Nanobody mutations against a CRM domain from Thermoprotei

A single phenylalanine supplied the only aromatic side chain at this site on a CRM domain-containing protein from Thermoprotei. It sat in a helix among charged residues, near a glycine-rich loop. All structures and binding effects described here were predicted by computation, and none was measured.

Target sequence, possibly one domain of the protein: MSSEKEFRRKLERRDVNRIMSTEKAVIRIGVKGLTEGLLNEIKRQLNARGVIKIRVLKSVREKITEEDLKEFLRKINARIISRRGYVYLVAKT

Starting nanobody: QVQLVESGGGLVQAGGSLRLSCAASGRTDSIAIMGWFRQAPGKERESVAAIIVLIGRTHYADSVKGRFTISRDNSKNTVYLQMNSLKPEDTAVYYCAATNNLLGNPPSEYQYWGQGTQVTVSS

Folding the sequences together gives this model.
Amino acid sequence: MSSEKEFRRKLERRDVNRIMSTEKAVIRIGVKGLTEGLLNEIKRQLNARGVIKIRVLKSVREKITEEDLKEFLRKINARIISRRGYVYLVAKT
Amino acid sequence: QVQLVESGGGLVQAGGSLRLSCAASGRTDSIAIMGWFRQAPGKERESVAAIIVLIGRTHYADSVKGRFTISRDNSKNTVYLQMNSLKPEDTAVYYCAATNNLLGNPPSEYQYWGQGTQVTVSS
Repeated sequence: MSSEKEFRRKLERRDVNRIMSTEKAVIRIGVKGLTEGLLNEIKRQLNARGVIKIRVLKSVREKITEEDLKEFLRKINARIISRRGYVYLVAKT
Repeated sequence: QVQLVESGGGLVQAGGSLRLSCAASGRTDSIAIMGWFRQAPGKERESVAAIIVLIGRTHYADSVKGRFTISRDNSKNTVYLQMNSLKPEDTAVYYCAATNNLLGNPPSEYQYWGQGTQVTVSS
């Protein structure tokens, strides 16, 4: 029982690590971000792909907190499932 | 292609309250920040309050903190400024403004402006 849980946890962590390190962001949030237009695009990508990478660009990193992004995503029933720096893996709730 | 219409200004005695409204219409899907500015006679236009529309995070000028509150109505593309404990020095024309730029702070970064509404606070 304990080994199976540990094995599943390691596999899930490996998959997230690989995705976060190798795939390009589907959505980039820059100075023209946090708009209804961007939110609608994120919703469309989530419906098509299930899980997406979102990158917060350097130009707005001090303006947009993780909490801001969480609140923004909540409007379309989405949540952050992993973060590496300013790159976030996002899925439907 | 965004229109902003302010309302709610008027004459009020010191210590009183007013609520300003700003209705946005047109291509509002690109708006990131809405804000309130004010300009008294002989003075430069100054920032009063701002809100990142979709997440509700706010910013206030030091001179109005604790007295003024910016808020939004998601269903009508409307932003409000509740002004409490008004002082004669709050007398100004108040302008609603909007920008698609998350880094917008000074008036020069705001693309859309309302016509303004007069607020007069008598002592």

Numbering runs sequentially along each chain, without an antibody scheme. Every mutation was in the nanobody and was compared with the incumbent, the best design up to that point.

The first trial made N101G in CDR3, where the asparagine only grazed target Val31. The predicted effect on binding was favorable, and the variant became the incumbent. Gly101 itself made little contact, but nanobody Ala32 settled against target Gly33 and Leu34, and Asn100 gained a backbone hydrogen bond to that glycine. Nanobody Leu102 lost its backbone bond to target Val31, along with some packing. Glycine's flexibility probably let the loop reseat.

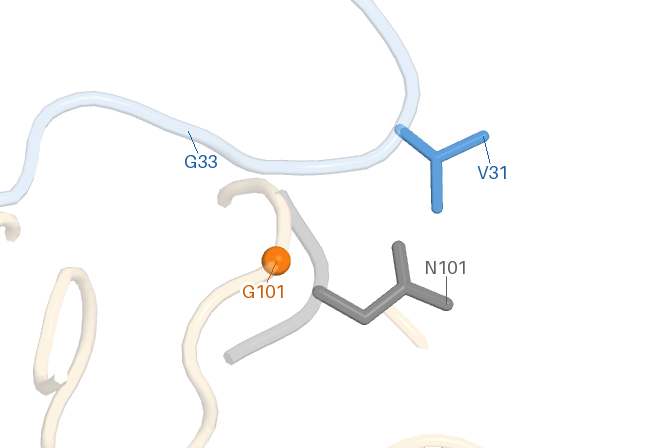
N101G near target Val31 and Gly33, with the old side chain in gray, the new in orange and target residues in blue. In every panel, a dashed line is a polar contact in that particular model; the description keeps to bonds found in a majority of the models.

I55L altered a CDR2 isoleucine that rested against target Asp68, Glu71 and Phe72. Taken on its own, it appeared to disfavor predicted binding. The leucine kept those partners and reached target Leu34, but nanobody Ile52 lost its contact with Leu34 and Arg57 no longer packed against target Asp68. Moving the side-chain branch may have disturbed these neighbors.

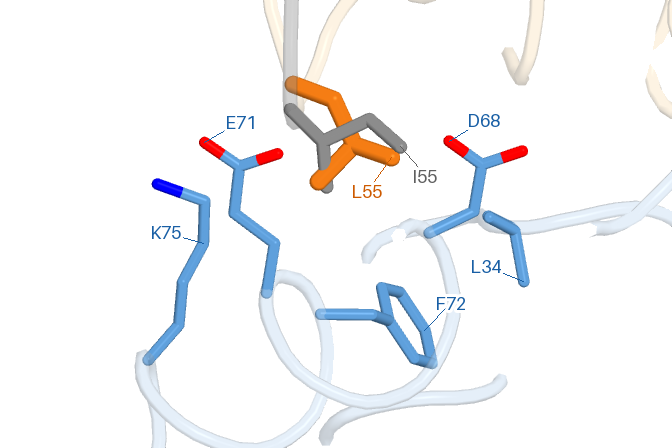
I55L with target Leu34, Asp68, Glu71, Phe72 and Lys75.

L102F replaced a CDR3 leucine lying against target Val60, Lys63 and Ile64. Swapped into the incumbent, it boosted modelled binding and was retained. The ring kept those contacts and added target Val31 and Gly33, probably filling the hydrophobic recess more completely. The loop's backbone hydrogen bond shifted, now joining nanobody Gly101 to target Lys32.

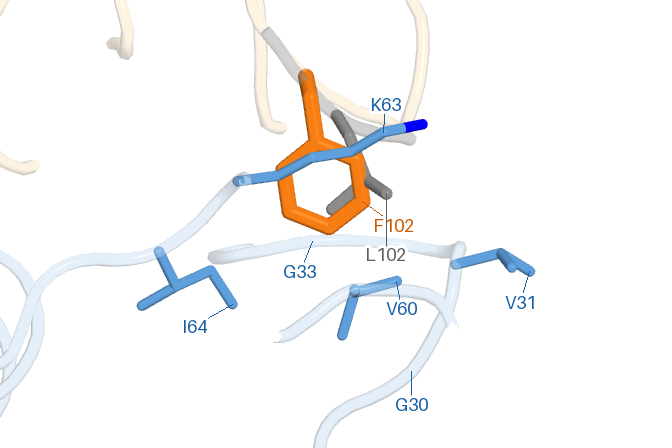
L102F with target Val31, Gly33, Val60, Lys63 and Ile64.

L54I+I55N changed adjacent CDR2 residues. Leu54 had touched target Thr35, Glu36 and Phe72 and hydrogen-bonded through its backbone to Lys75, while Ile55 lay on the target helix. The pair was predicted to bind far more loosely, with no reliable placement on the target. A polar amide may cover Phe72 poorly, but the mutations' effects could not be separated.

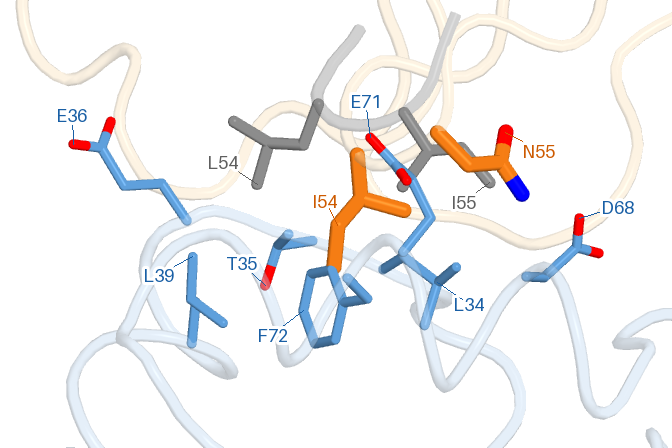
L54I+I55N laid onto the earlier design's pose, with target Thr35, Glu36, Asp68, Glu71 and Phe72.

A32Q lengthened a CDR1 alanine that sat against target Gly33 and Leu34. Its computed effect was strongly unfavorable, and the binding geometry became uncertain. So close an approach to the target loop probably left no room for glutamine.

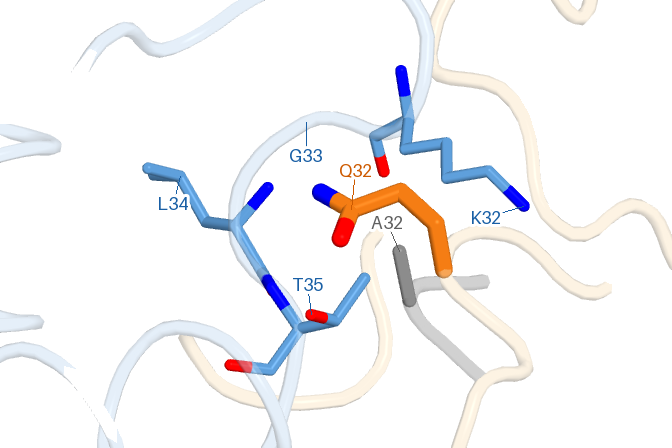
A32Q with target Lys32, Gly33, Leu34 and Thr35.

A32D put a shorter, charged group at the same contact with the target loop. It too appeared to disfavor binding heavily, yielding no dependable model of the complex. Besides crowding, the carboxylate may have paid a cost for shedding water beside a leucine.

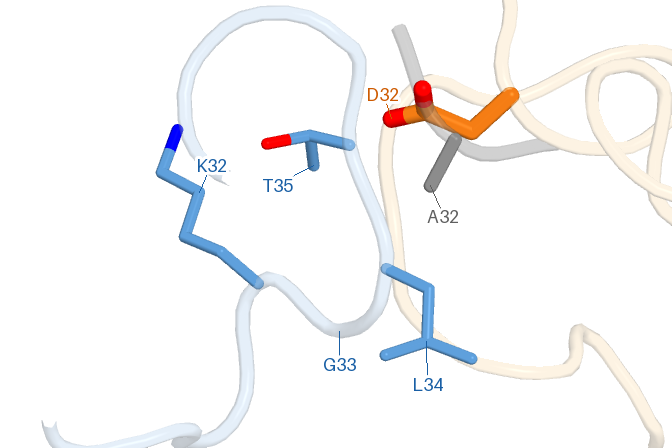
A32D with target Lys32, Gly33, Leu34 and Thr35.

G101L+F102S replaced the glycine bonded to the backbone of target Lys32 and the ring lodged between target Val31 and Ile64. Together they severely impaired predicted binding, leaving no convincing complex. Either a stiffer loop or an emptied recess could have been responsible.

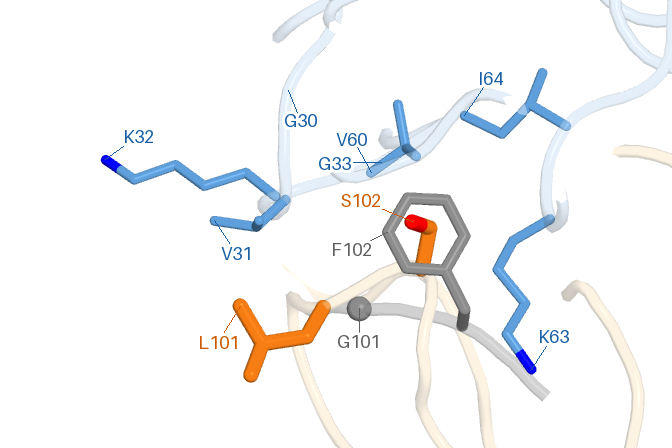
G101L+F102S with target Val31, Lys32, Gly33, Val60, Lys63 and Ile64.

G101E placed an acid at the glycine that hydrogen-bonded to target Lys32. The variant was predicted to be much looser than the incumbent and could not be placed with confidence. Any attraction to the lysine was apparently outweighed by added bulk or lost backbone freedom.

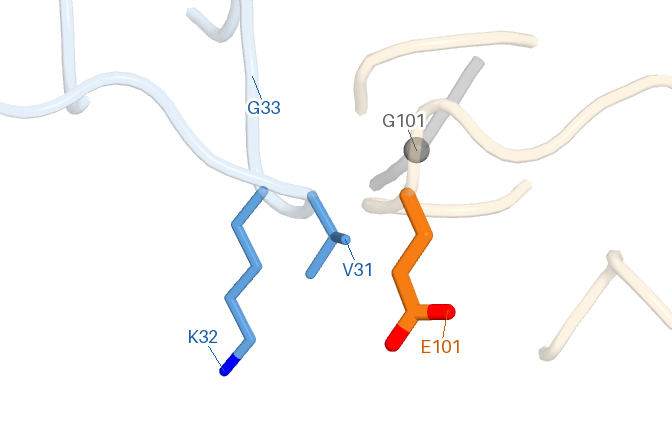
G101E with target Val31, Lys32 and Gly33.

D29L+G101S changed two residues that bonded backbone to backbone with the target, Asp29 of CDR1 to Glu36 and Gly37, and Gly101 to Lys32. The modelled effect was highly unfavorable, and no trustworthy arrangement emerged. Such bonds depend on loop shape, which either mutation might have altered.

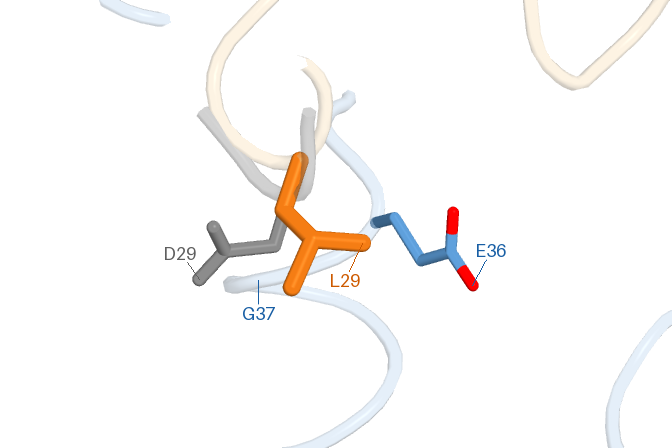
D29L with target Glu36 and Gly37.

F102K exchanged the ring against target Val31, Gly33, Val60, Lys63 and Ile64 for a flexible, positive chain. Alone, it greatly disfavored predicted binding, and the complex was poorly defined. Lysine probably suited neither the hydrophobic recess nor the like charge of Lys63.

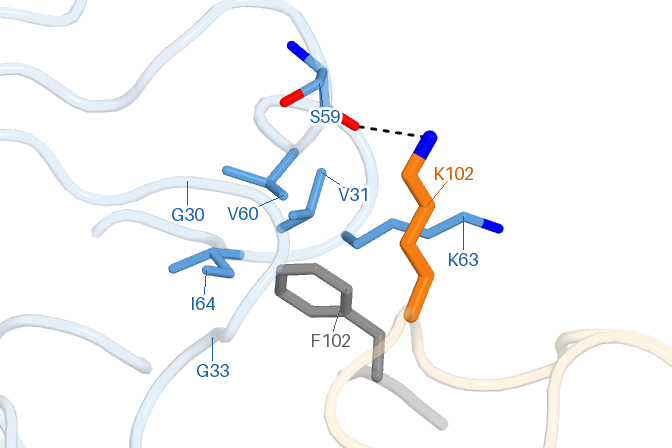
F102K with target Val31, Gly33, Val60, Lys63 and Ile64.

I55F enlarged the isoleucine on target Asp68, Glu71 and Phe72. Introduced into the incumbent, it sharply impaired computed binding and left the nanobody without a reliable position. Together with the leucine result, this suggested that shape mattered here beyond hydrophobicity.

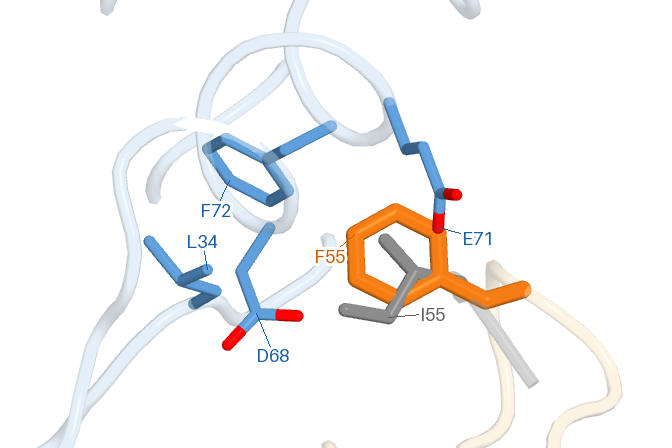
I55F with target Leu34, Asp68, Glu71 and Phe72.

I31L+F102Y altered a CDR1 isoleucine that brushed target Leu34, Thr35 and Glu36, and added a hydroxyl to the CDR3 ring in the recess. The prediction was for far looser binding, with no credible complex. Burying the hydroxyl may have been costly, although a reshaped CDR1 was also possible.

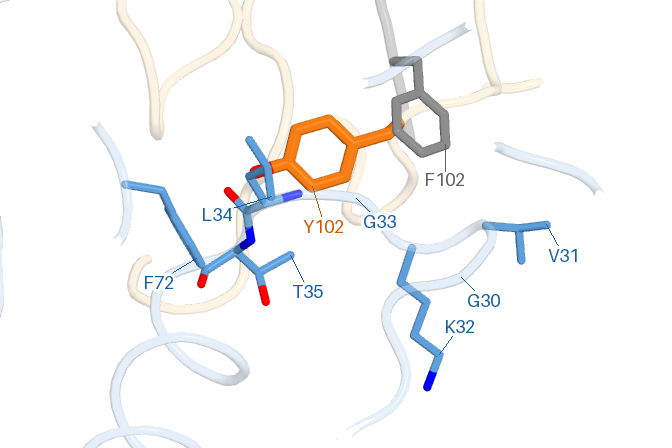
F102Y laid onto the earlier design's pose, with target Val31, Lys32, Gly33, Leu34 and Phe72.

L54Y+F102E replaced the leucine on target Thr35, Glu36 and Phe72 and the ring beside Val60 and Ile64. The predicted effect was very unfavorable, and placement was again unreliable. A charge in the recess was a plausible cause, but the larger tyrosine may also have contributed.

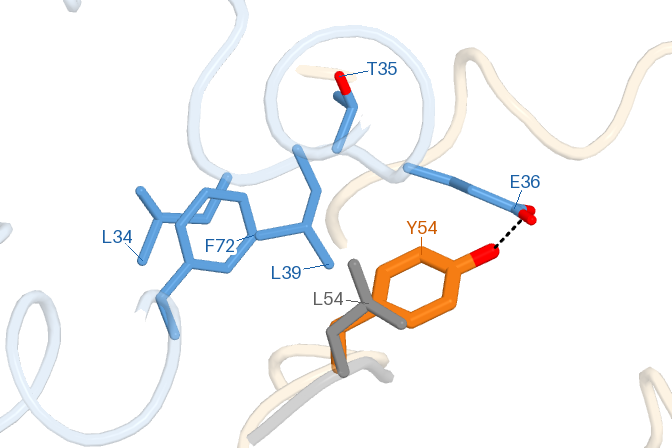
L54Y with target Leu34, Thr35, Glu36, Leu39 and Phe72.

G101S was then tested alone, at the glycine bonded to target Lys32. It appeared to disfavor binding strongly, giving no well-defined model. Serine was thus enough to account for the D29L+G101S result, leaving the effect of D29L unknown. The loop may need a backbone conformation that glycine adopts easily and the original asparagine could tolerate.

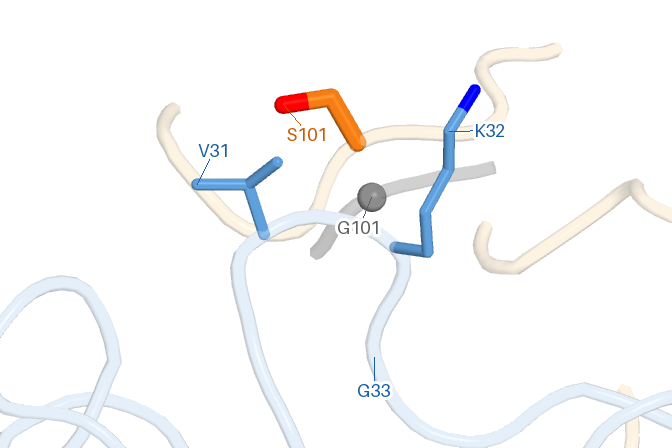
G101S with target Val31, Lys32 and Gly33.

I31F+A32G enlarged the CDR1 residue that skimmed target Leu34 through Glu36 and removed the methyl group against target Gly33 and Leu34. The pair greatly impaired modelled binding. Both new residues made only glancing contact, and nanobody Asp29 traded its backbone bond to target Glu36 for simple packing. CDR1 probably sat less snugly, through either mutation or both.

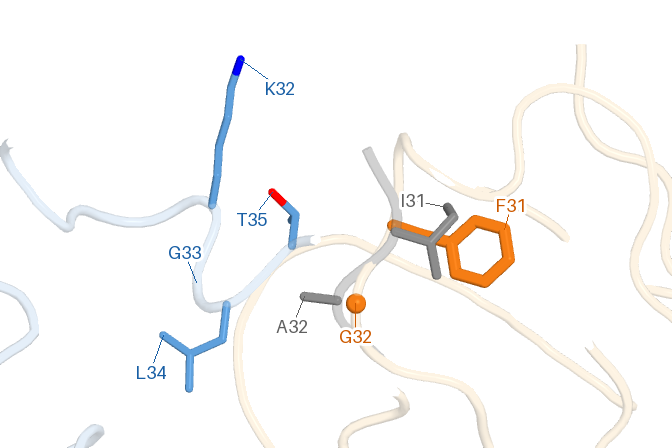
I31F+A32G with target Lys32, Gly33, Leu34 and Thr35.

S30K+N100D changed a CDR1 serine that grazed target Thr35 and a CDR3 asparagine resting on target Lys32. The variant was predicted to be tighter and became the incumbent. Lys30 remained peripheral, while Asp100 kept the Lys32 contact and formed a backbone bond to target Gly33 as the Gly101 bond lapsed. Nanobody Phe102 reached target Lys32, and Arg57 gained packing on target Asp68 and a hydrogen bond to the Lys63 backbone. An acid beside Lys32 may have helped, but no salt bridge was seen there and neither mutation was tested alone.

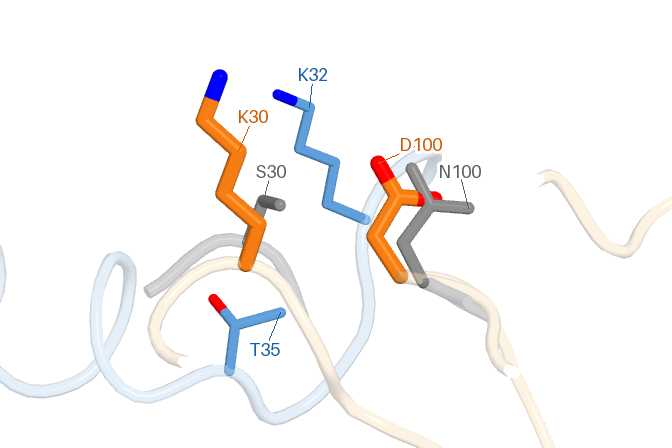
S30K+N100D with target Lys32 and Thr35.

R57W replaced the CDR2 arginine that formed a salt bridge with target Asp68 and bonded to the backbone of Lys63. The computed effect was strongly unfavorable, with no dependable complex. Tryptophan could not supply the charge pairing and was probably too bulky for this polar patch.

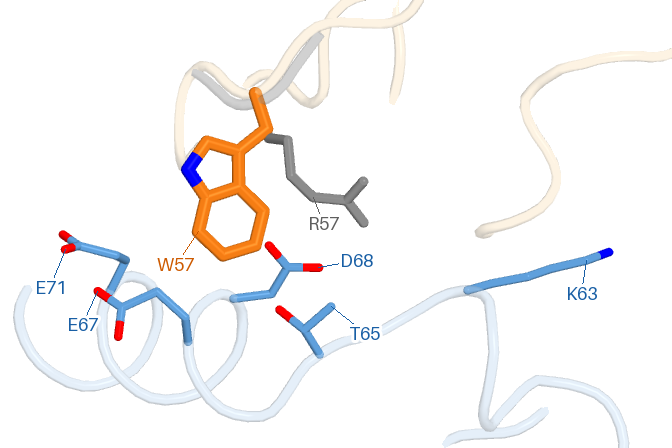
R57W laid onto the earlier design's pose, with target Lys63, Glu67, Asp68 and Glu71.

L54V shortened the leucine that touched target Thr35, Glu36 and Phe72 and bonded to Lys75. Taken on its own, it appeared roughly neutral for predicted binding, and the incumbent stood. Valine kept only the Phe72 contact, and nanobody Asp29 lost its backbone bond to target Glu36. The contacts did not explain why these losses cost so little, though covering Phe72 may be what mattered most.

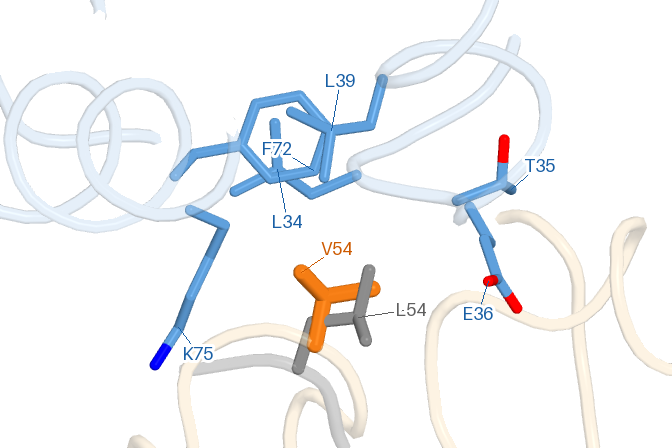
L54V with target Thr35, Glu36, Phe72 and Lys75.

The best design overall carried S30K+N100D+N101G+L102F. It was predicted to bind far better than the starting nanobody, with a confidently modelled interface.

Final nanobody: QVQLVESGGGLVQAGGSLRLSCAASGRTDKIAIMGWFRQAPGKERESVAAIIVLIGRTHYADSVKGRFTISRDNSKNTVYLQMNSLKPEDTAVYYCAATDGFLGNPPSEYQYWGQGTQVTVSS

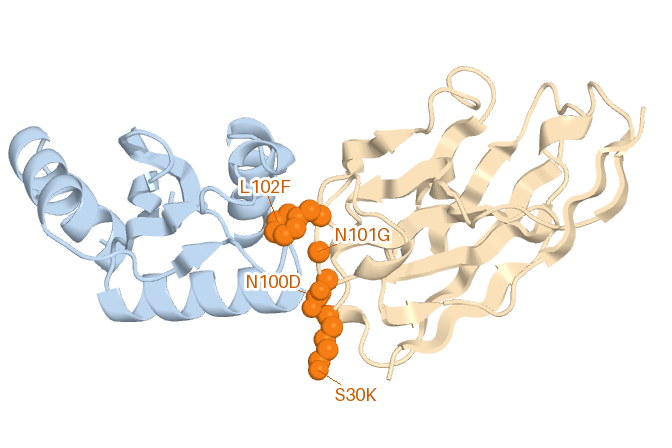
The final complex, with the target in pale blue, the nanobody in pale orange and side chains differing from the start as orange spheres.

Against this target, the predictions favored phenylalanine at nanobody position 102, filling the recess lined by target Ile29, Val31, Val60, Lys63 and Ile64, with glycine before it at 101. They favored a close fit to the target's glycine-rich loop, with alanine at nanobody position 32 and backbone hydrogen bonds from Asp29 and Asp100. Asp100 and Lys30 were supported only as a pair. On the target helix, they favored aliphatic cover for Phe72, from isoleucine at nanobody position 55 and leucine or valine at 54, with arginine at 57 pairing with target Asp68.

The predictions argued against replacing Gly101 with serine or glutamate, putting larger polar groups at position 32, reshaping Ile55 or exchanging Arg57 for tryptophan. Every polar or charged replacement for Phe102 also fared poorly, although only lysine was tested alone.